# Single changes to a minibinder against a DUF3489 domain-containing protein

The target is a DUF3489 domain-containing protein from Hyphomonadaceae.

Target sequence: MTDQHTIDAPRDGTKEARLVAALTGKGQTLKHLSNLLAWQPHTVRAAMTRLRKRGYVIDRIAKTEKSAARFKLRGDKA

Starting binder sequence: MNEFMRENEGKIEEALKTLDDEQQEIFLMALKSESYEVAKSVYESFVEEGASPLALSVLEDRMRYLARKYGLPQ

Predicted complex (target, then binder):
């Protein structure tokens, strides 16, 4: 089987597709993602693990004085 | 605080020092959960985030404890 070089996007209308959309842009805290998807926080983390396995690059941005840690899709500028 | 956390209190306190606020919250939730799958899921996400060996070791201990408590294969 040849190597995959593309992202394996989740099916539209799924909660994983909504998670991808929510991670686009500035990123979201785990609490916001949990509320958006109506998932437990650990379930959101598990879904991000599955997205990483599909080829997404998700950065964890450490907390600041103004914001808890956030997760976002990396805009690849290679 | 459950039996696992009381028996491992010192190691857990040291592990918490390696985690930020969000990681601490999910870490403690994993140690309170009676679900092997929840503990494993948190462990896997922490591996991906490069969490300290100490924090990973505590989660491995929790997984082992739950597997033994509930007769799971491990």
């Amino acid at each position: 089987m040849t190597d995959q070089h593309t992202i394996d996007a989740p099916r539209d209308g799924t909660k994983e597709a909504r998670l991808v959309a929510a991670l686009t842009g500035k990123g979201q805290t785990l609490k916001h993602l949990s509320n958006l998807l109506a998932w437990q926080p650990h379930t959101v983390r598990a879904a991000m693990t599955r997205l990483r396995k599909r080829g997404y690059v998700i950065d964890r941005i450490a907390k600041t004085e103004k914001s808890a840690a956030r997760f976002k899709l990396r805009g690849d500028k290679a | 605080m459950n039996e696992f956390m009381r028996e491992n209190e010192g190691k857990i306190e040291e592990a918490l020092k390696t985690l930020d606020d969000e990681q601490q919250e999910i870490f403690l939730m994993a140690l309170k959960s009676e679900s092997y799958e929840v503990a494993k899921s948190v462990y896997e996400s922490f591996v991906e985030e490069g969490a300290s060996p100490l924090a990973l070791s505590v989660l491995e201990d929790r997984m082992r404890y739950l597997a033994r408590k509930y007769g799971l294969p491990q």

Every structure and outcome below reflects a computed view of the interface, not a laboratory measurement.

(1) The starting design is the first reference, and the change is D to P at position 21, in the binder's second helix. D21 forms a salt bridge with target K63. Set against the reference, the mutant's predicted affinity comes out behind, and it has no reliable placement on the target. Proline removes the charge and restricts the backbone, and either effect could contribute.

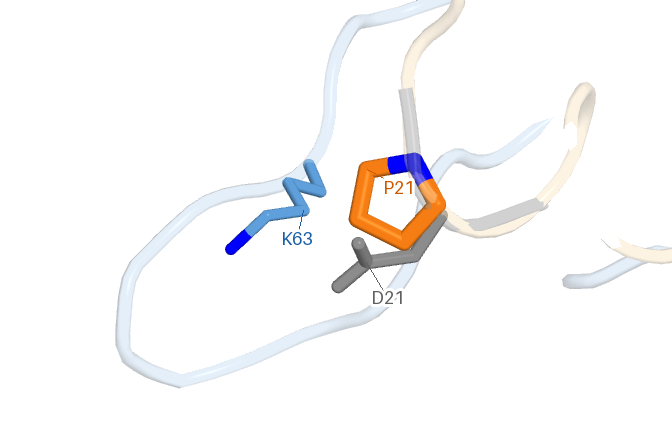
D to P at position 21 near target K63, overlaid on the reference pose, with the old side chain gray, the new one orange and target residues blue. The close-ups each come from a single predicted structure, whose polar contacts are dashed; the description keeps to bonds found in a majority of the models.

(2) F changes to L at position 46, in the binder's third helix, where the phenyl ring rests against target R45. The mutant shows reduced binding in the prediction. Its bound arrangement is uncertain, but a smaller, branched leucine may cover the arginine less well than a flat ring does.

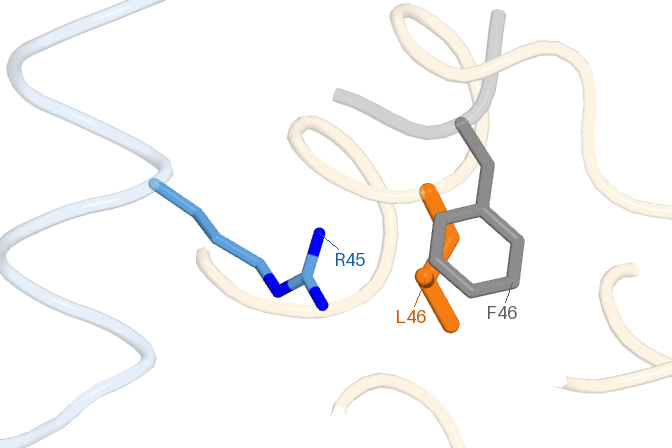
F to L at position 46, with target R45.

(3) E changes to Y at position 22, in the second helix. E22 lies against target L30 and forms salt bridges with target R45 and R60. The reference is expected to remain the better binder, and no dependable complex emerges for the mutant. A neutral, bulky tyrosine probably cannot replace a carboxylate that pairs with two arginines.

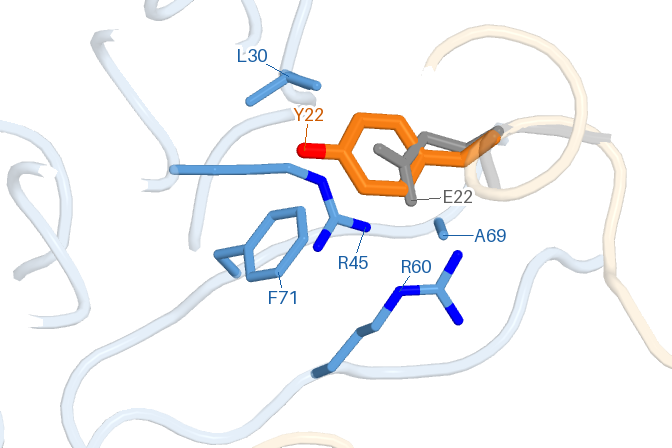
E to Y at position 22, overlaid on the reference pose, with target L30, R45 and R60.

(4) S changes to Y at position 41, in the third helix, where serine only grazes target H42 and A46. There is reason to expect that this makes binding weaker. The mutant cannot be placed with confidence, possibly because a site this close to the target helix has too little room for a large ring.

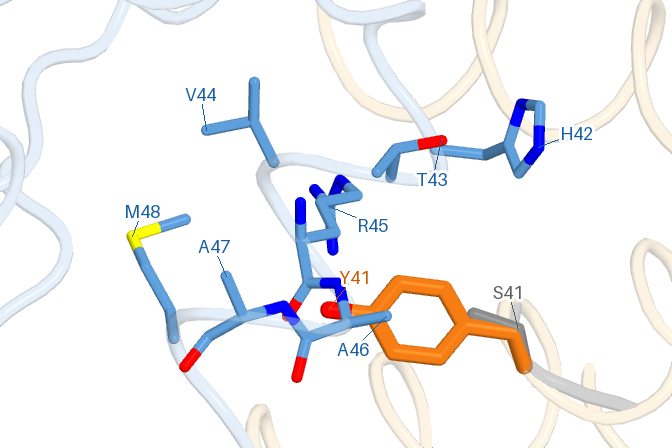
S to Y at position 41, overlaid on the reference pose, with target residues H42 through M48.

(5) D changes to Y at position 21, putting an aromatic residue in place of the acid that pairs with target K63. The prediction is a probable impairment of binding, with no settled geometry for the complex. Tyrosine lacks proline's backbone restriction, so the lost charge is the simplest explanation common to both mutants.

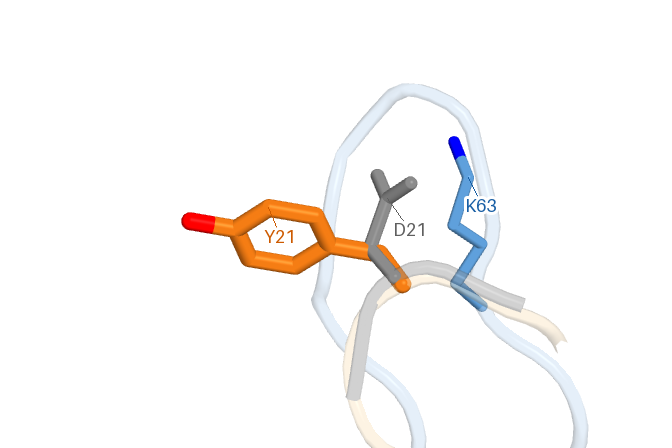
D to Y at position 21, overlaid on the reference pose, with target K63.

(6) E changes to W at position 48, in the third helix. E48 touches target T49 and R52 without forming a salt bridge. The computed outcome for target engagement is a large improvement, and this mutant becomes the reference. W48 lies against R52, while binder E44 gains a salt bridge with target K53. The broad indole ring may suit the arginine's flat, charged group, and the added salt bridge may also help.

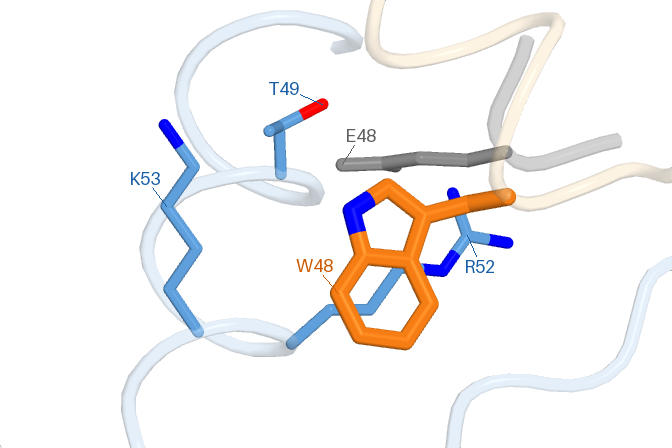
E to W at position 48, with target T49, R52 and K53.

(7) E changes to D at position 22, shortening the side chain that contacts target L30 and bridges target R45 and R60. Against the W48 reference, predicted affinity comes out far behind. The mutant's position on the target is unresolved. Since the charge is retained, the result suggests that this site also needs the reach of glutamate.

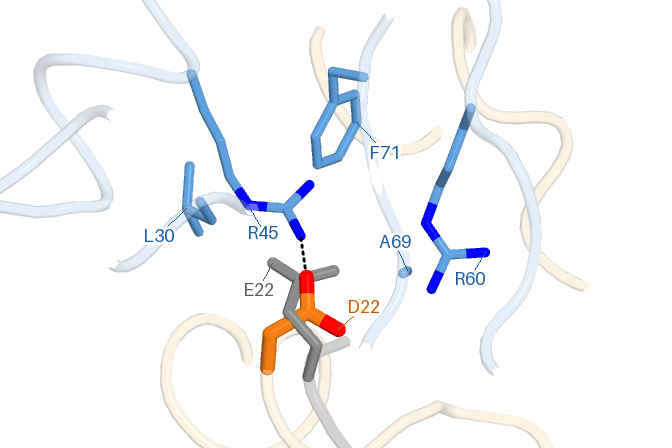
E to D at position 22, with target L30, R45 and R60.

(8) W changes to L at position 48, where the indole rests on target R52. The mutant shows greatly reduced binding in the model. L48 still touches R52, so contact alone is not enough. Leucine has neither an aromatic face nor a polar group to offer the arginine, which may account for the difference.

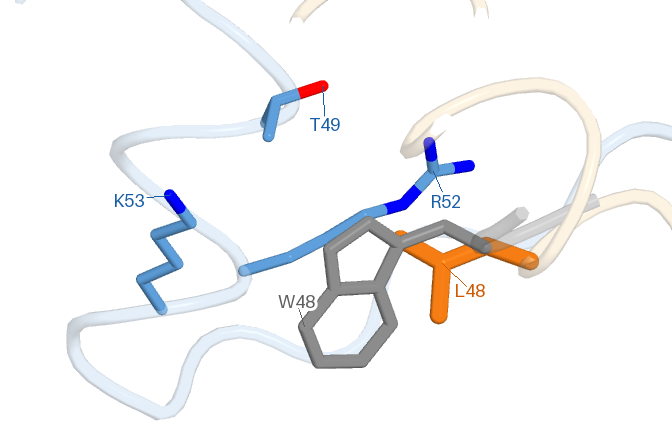
W to L at position 48, with target T49, R52 and K53.

(9) E changes to Y at position 49, in the third helix. In the reference, E49 forms salt bridges with target R45 and R60 and sits against target R60 and F71. The reference is predicted to be the better binder by a wide margin. No trustworthy bound structure results, plausibly because tyrosine removes both charge pairs and adds bulk between the arginines.

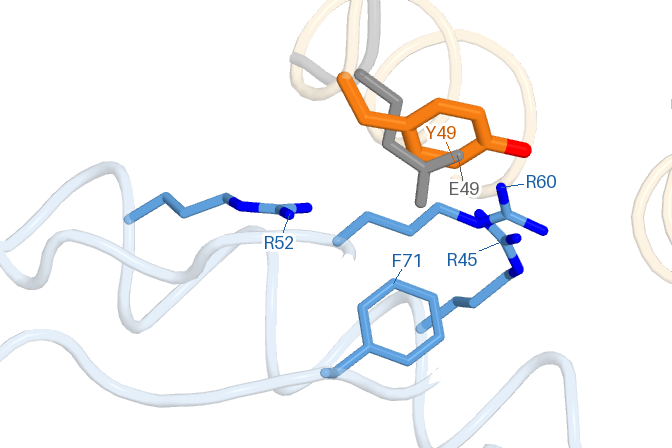
E to Y at position 49, overlaid on the reference pose, with target R45, R52, R60 and F71.

(10) V changes to Y at position 38, a third-helix site in contact with target H42. Binding is expected to be much weaker. The prediction leaves the mutant's contacts uncertain, though tyrosine may simply be too large for the space that valine occupies beside the histidine.

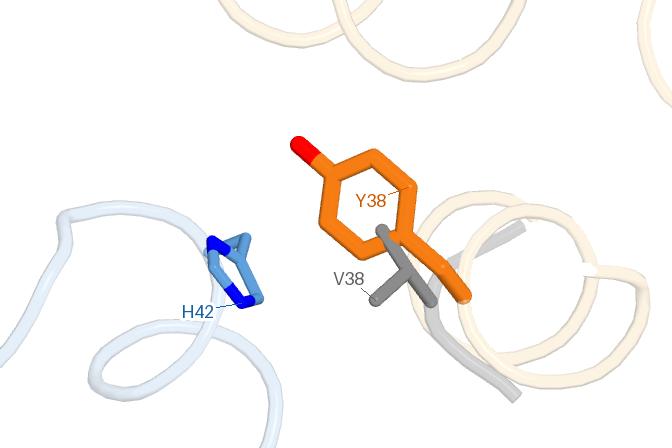
V to Y at position 38, with target H42.

(11) M changes to S at position 29, in the second helix, where methionine also leans on target H42. The computed verdict is a probable impairment. S29 keeps no consistent contact with the target, which suggests that a short, polar side chain cannot supply the packing surface that H42 favors here.

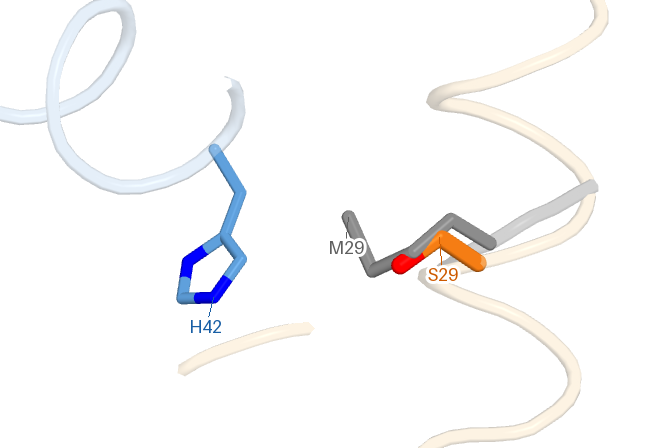
M to S at position 29, with target H42.

(12) Q changes to L at position 23, a second-helix residue that lies alongside target R60. The predicted outcome for engagement is a large loss, and the binding mode is poorly defined. Glutamine's polar amide may suit these charged surroundings better than leucine does, but its one packing partner does not explain the size of the effect.

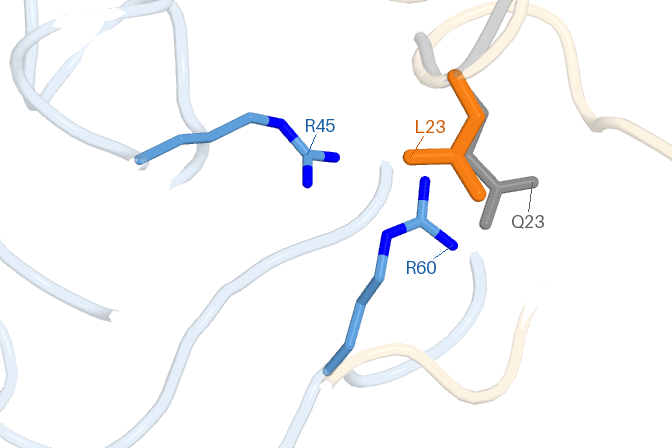
Q to L at position 23, overlaid on the reference pose, with target R45 and R60.

(13) M changes to I at position 29, replacing the flexible side chain that meets target H42 with a branched one. The mutant's modelled affinity comes out ahead, and it becomes the reference, carrying I29 and W48. I29 keeps the H42 contact, and binder E49 gains a salt bridge with target R52. Isoleucine may offer a more rigid nonpolar surface, although the benefit could also come through the new charge pair.

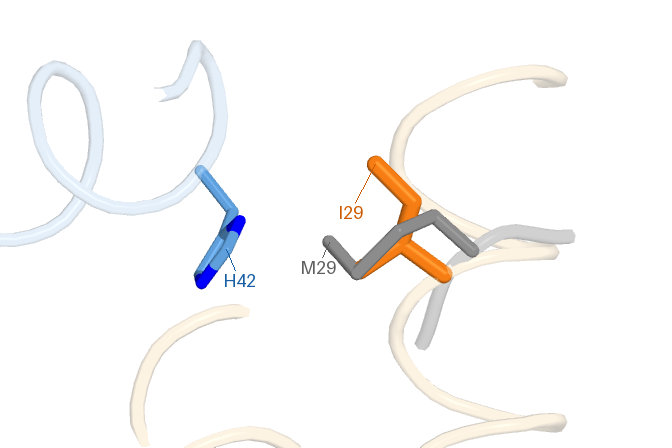
M to I at position 29, with target H42.

(14) F changes to Y at position 46, adding a hydroxyl to the ring that lies against target R45. The mutant shows reduced predicted binding. Y46 still contacts R45, but binder E49 loses its contact with target F71, so the hydroxyl may disturb nearby packing. Together with the leucine mutant, this points to a preference for a plain phenyl ring.

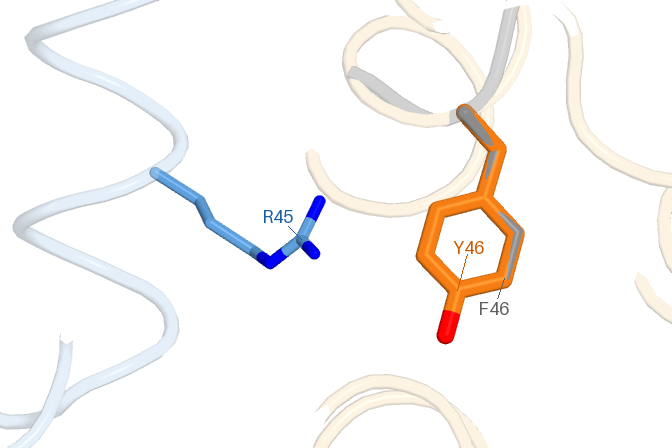
F to Y at position 46, with target R45.

(15) S changes to Q at position 45, in the third helix, where the binder's serine forms a hydrogen bond with target R45. The reference is expected to be much the better binder, and the mutant finds no convincing fit. Glutamine can also form hydrogen bonds, so its greater length is the likelier difficulty.

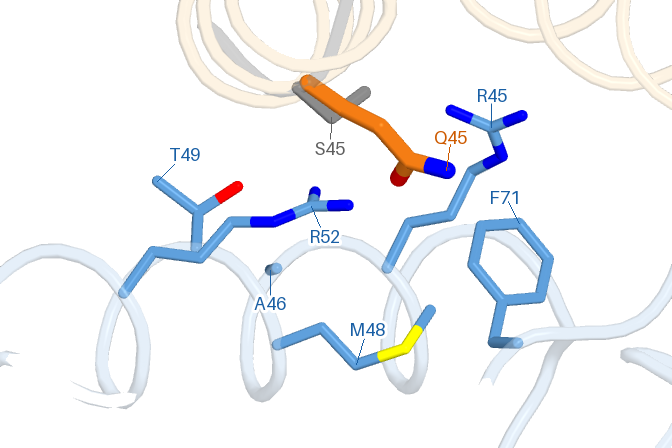
S to Q at position 45, overlaid on the reference pose, with target R45, A46, T49 and neighbors.

(16) E changes to Y at position 22, this time in the binder carrying I29 and W48. E22 still touches target L30 and pairs with target R45 and R60. There is reason to expect much weaker binding, again without a reliable structure for the complex. The changes adopted elsewhere apparently do not make these salt bridges dispensable.

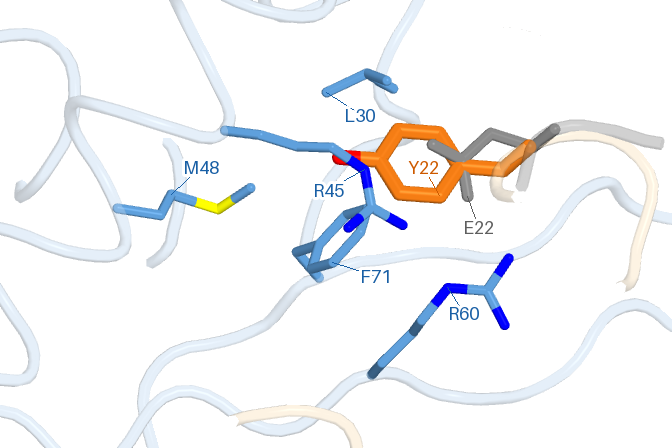
E to Y at position 22, overlaid on the reference pose, with target L30, R45, M48, R60 and F71.

(17) W changes to D at position 48, exchanging the large ring on target R52 for a short acid. The prediction is a probable improvement, and the mutant becomes the reference, carrying I29 and D48. D48 stays against R52, forms a salt bridge with it and makes a hydrogen bond to target T49. Binder E49 loses its bridge to target R52 and its contact with target F71. The new polar bonds appear to outweigh these losses, and aspartate may position its charge better than the original glutamate, which formed neither bond.

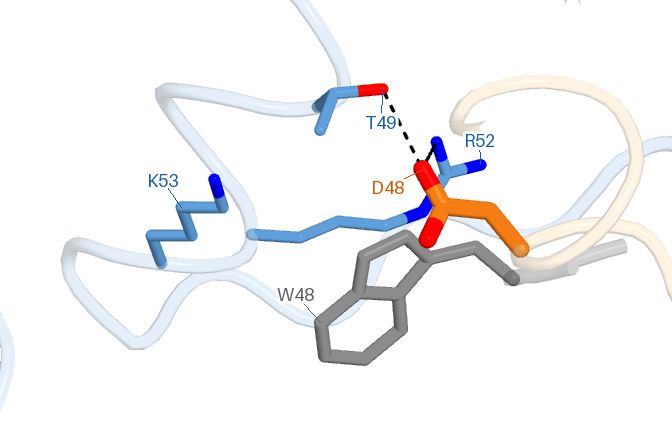
W to D at position 48, with target T49, R52 and K53.

(18) I changes to S at position 26, in the second helix, where isoleucine contacts target L30, P41, H42 and R45. The computed outcome for engagement is essentially no change, and the reference keeps I26. S26 touches R45 and forms a hydrogen bond with it. Binder E49 regains its contact with target F71, while binder I29 loses its contact with target H42. The gains may roughly offset the lost nonpolar packing.

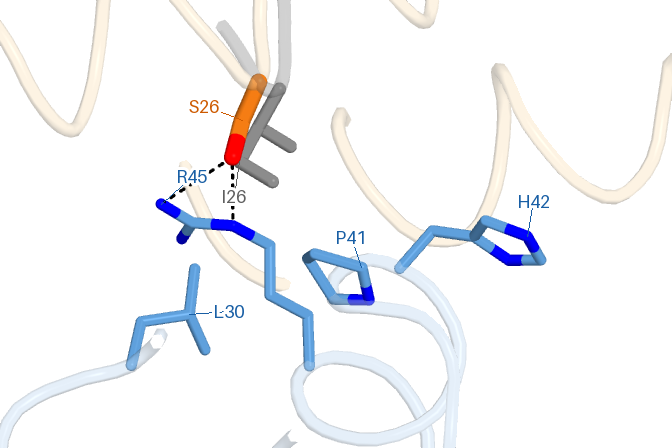
I to S at position 26, with target L30, P41, H42 and R45.

(19) D changes to I at position 21, where aspartate still forms its salt bridge with target K63. Set against the reference, predicted affinity comes out far behind, and the mutant has no well-defined place on the target. As with proline and tyrosine, the loss of the negative charge is the likely cause.

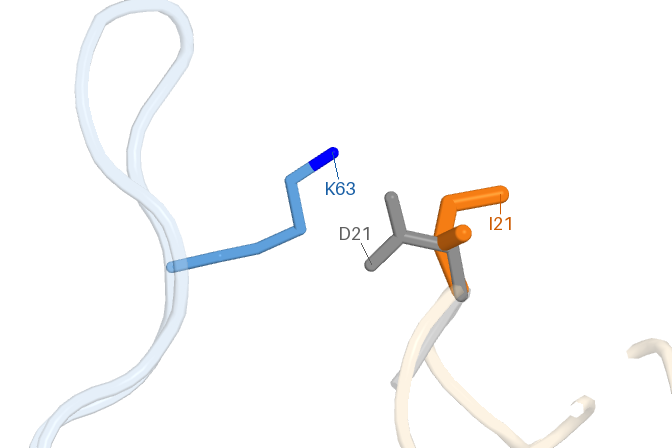
D to I at position 21, overlaid on the reference pose, with target K63.

The best design overall is mutant 17, which differs from the start by M to I at position 29 and E to D at position 48. It is predicted to bind far better than the starting design, and its interface is modelled with confidence.

Final binder sequence: MNEFMRENEGKIEEALKTLDDEQQEIFLIALKSESYEVAKSVYESFVDEGASPLALSVLEDRMRYLARKYGLPQ

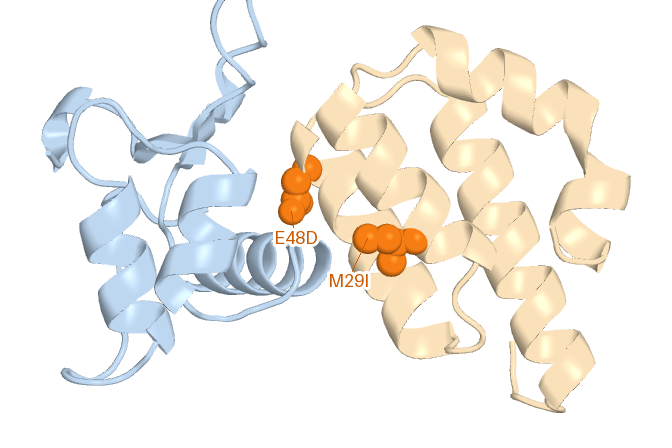
The final complex, with the target pale blue, the binder pale orange and the changed side chains, I29 and D48, as orange spheres.

The predictions favor a binder whose second and third helices present acidic side chains to the target's basic residues. Binder E22 and E49 each pair with target R45 and R60, and binder D21 pairs with target K63. Binder D20, an untested loop residue, adds another bridge to R60. Length appears to matter along with charge: position 22 favors glutamate over aspartate, whereas position 48 does best with aspartate, bonded to target T49 and R52. Tryptophan is the next best residue tried at position 48, well ahead of glutamate and leucine.

Around these charges, the predictions favor close-fitting side chains on the binder: a small hydrogen-bonding serine at 45 and phenylalanine at 46 against target R45, glutamine at 23 beside target R60, and nonpolar isoleucine at 29 against target H42. Position 26 accepts either isoleucine packing or a serine hydrogen bond. The changes to avoid, on these predictions, are removing the acids at 21, 22 or 49, placing a bulky tyrosine at 38 or 41, lengthening the side chain at 45, shrinking 29 to serine, and replacing Q23 with leucine or F46 with leucine or tyrosine.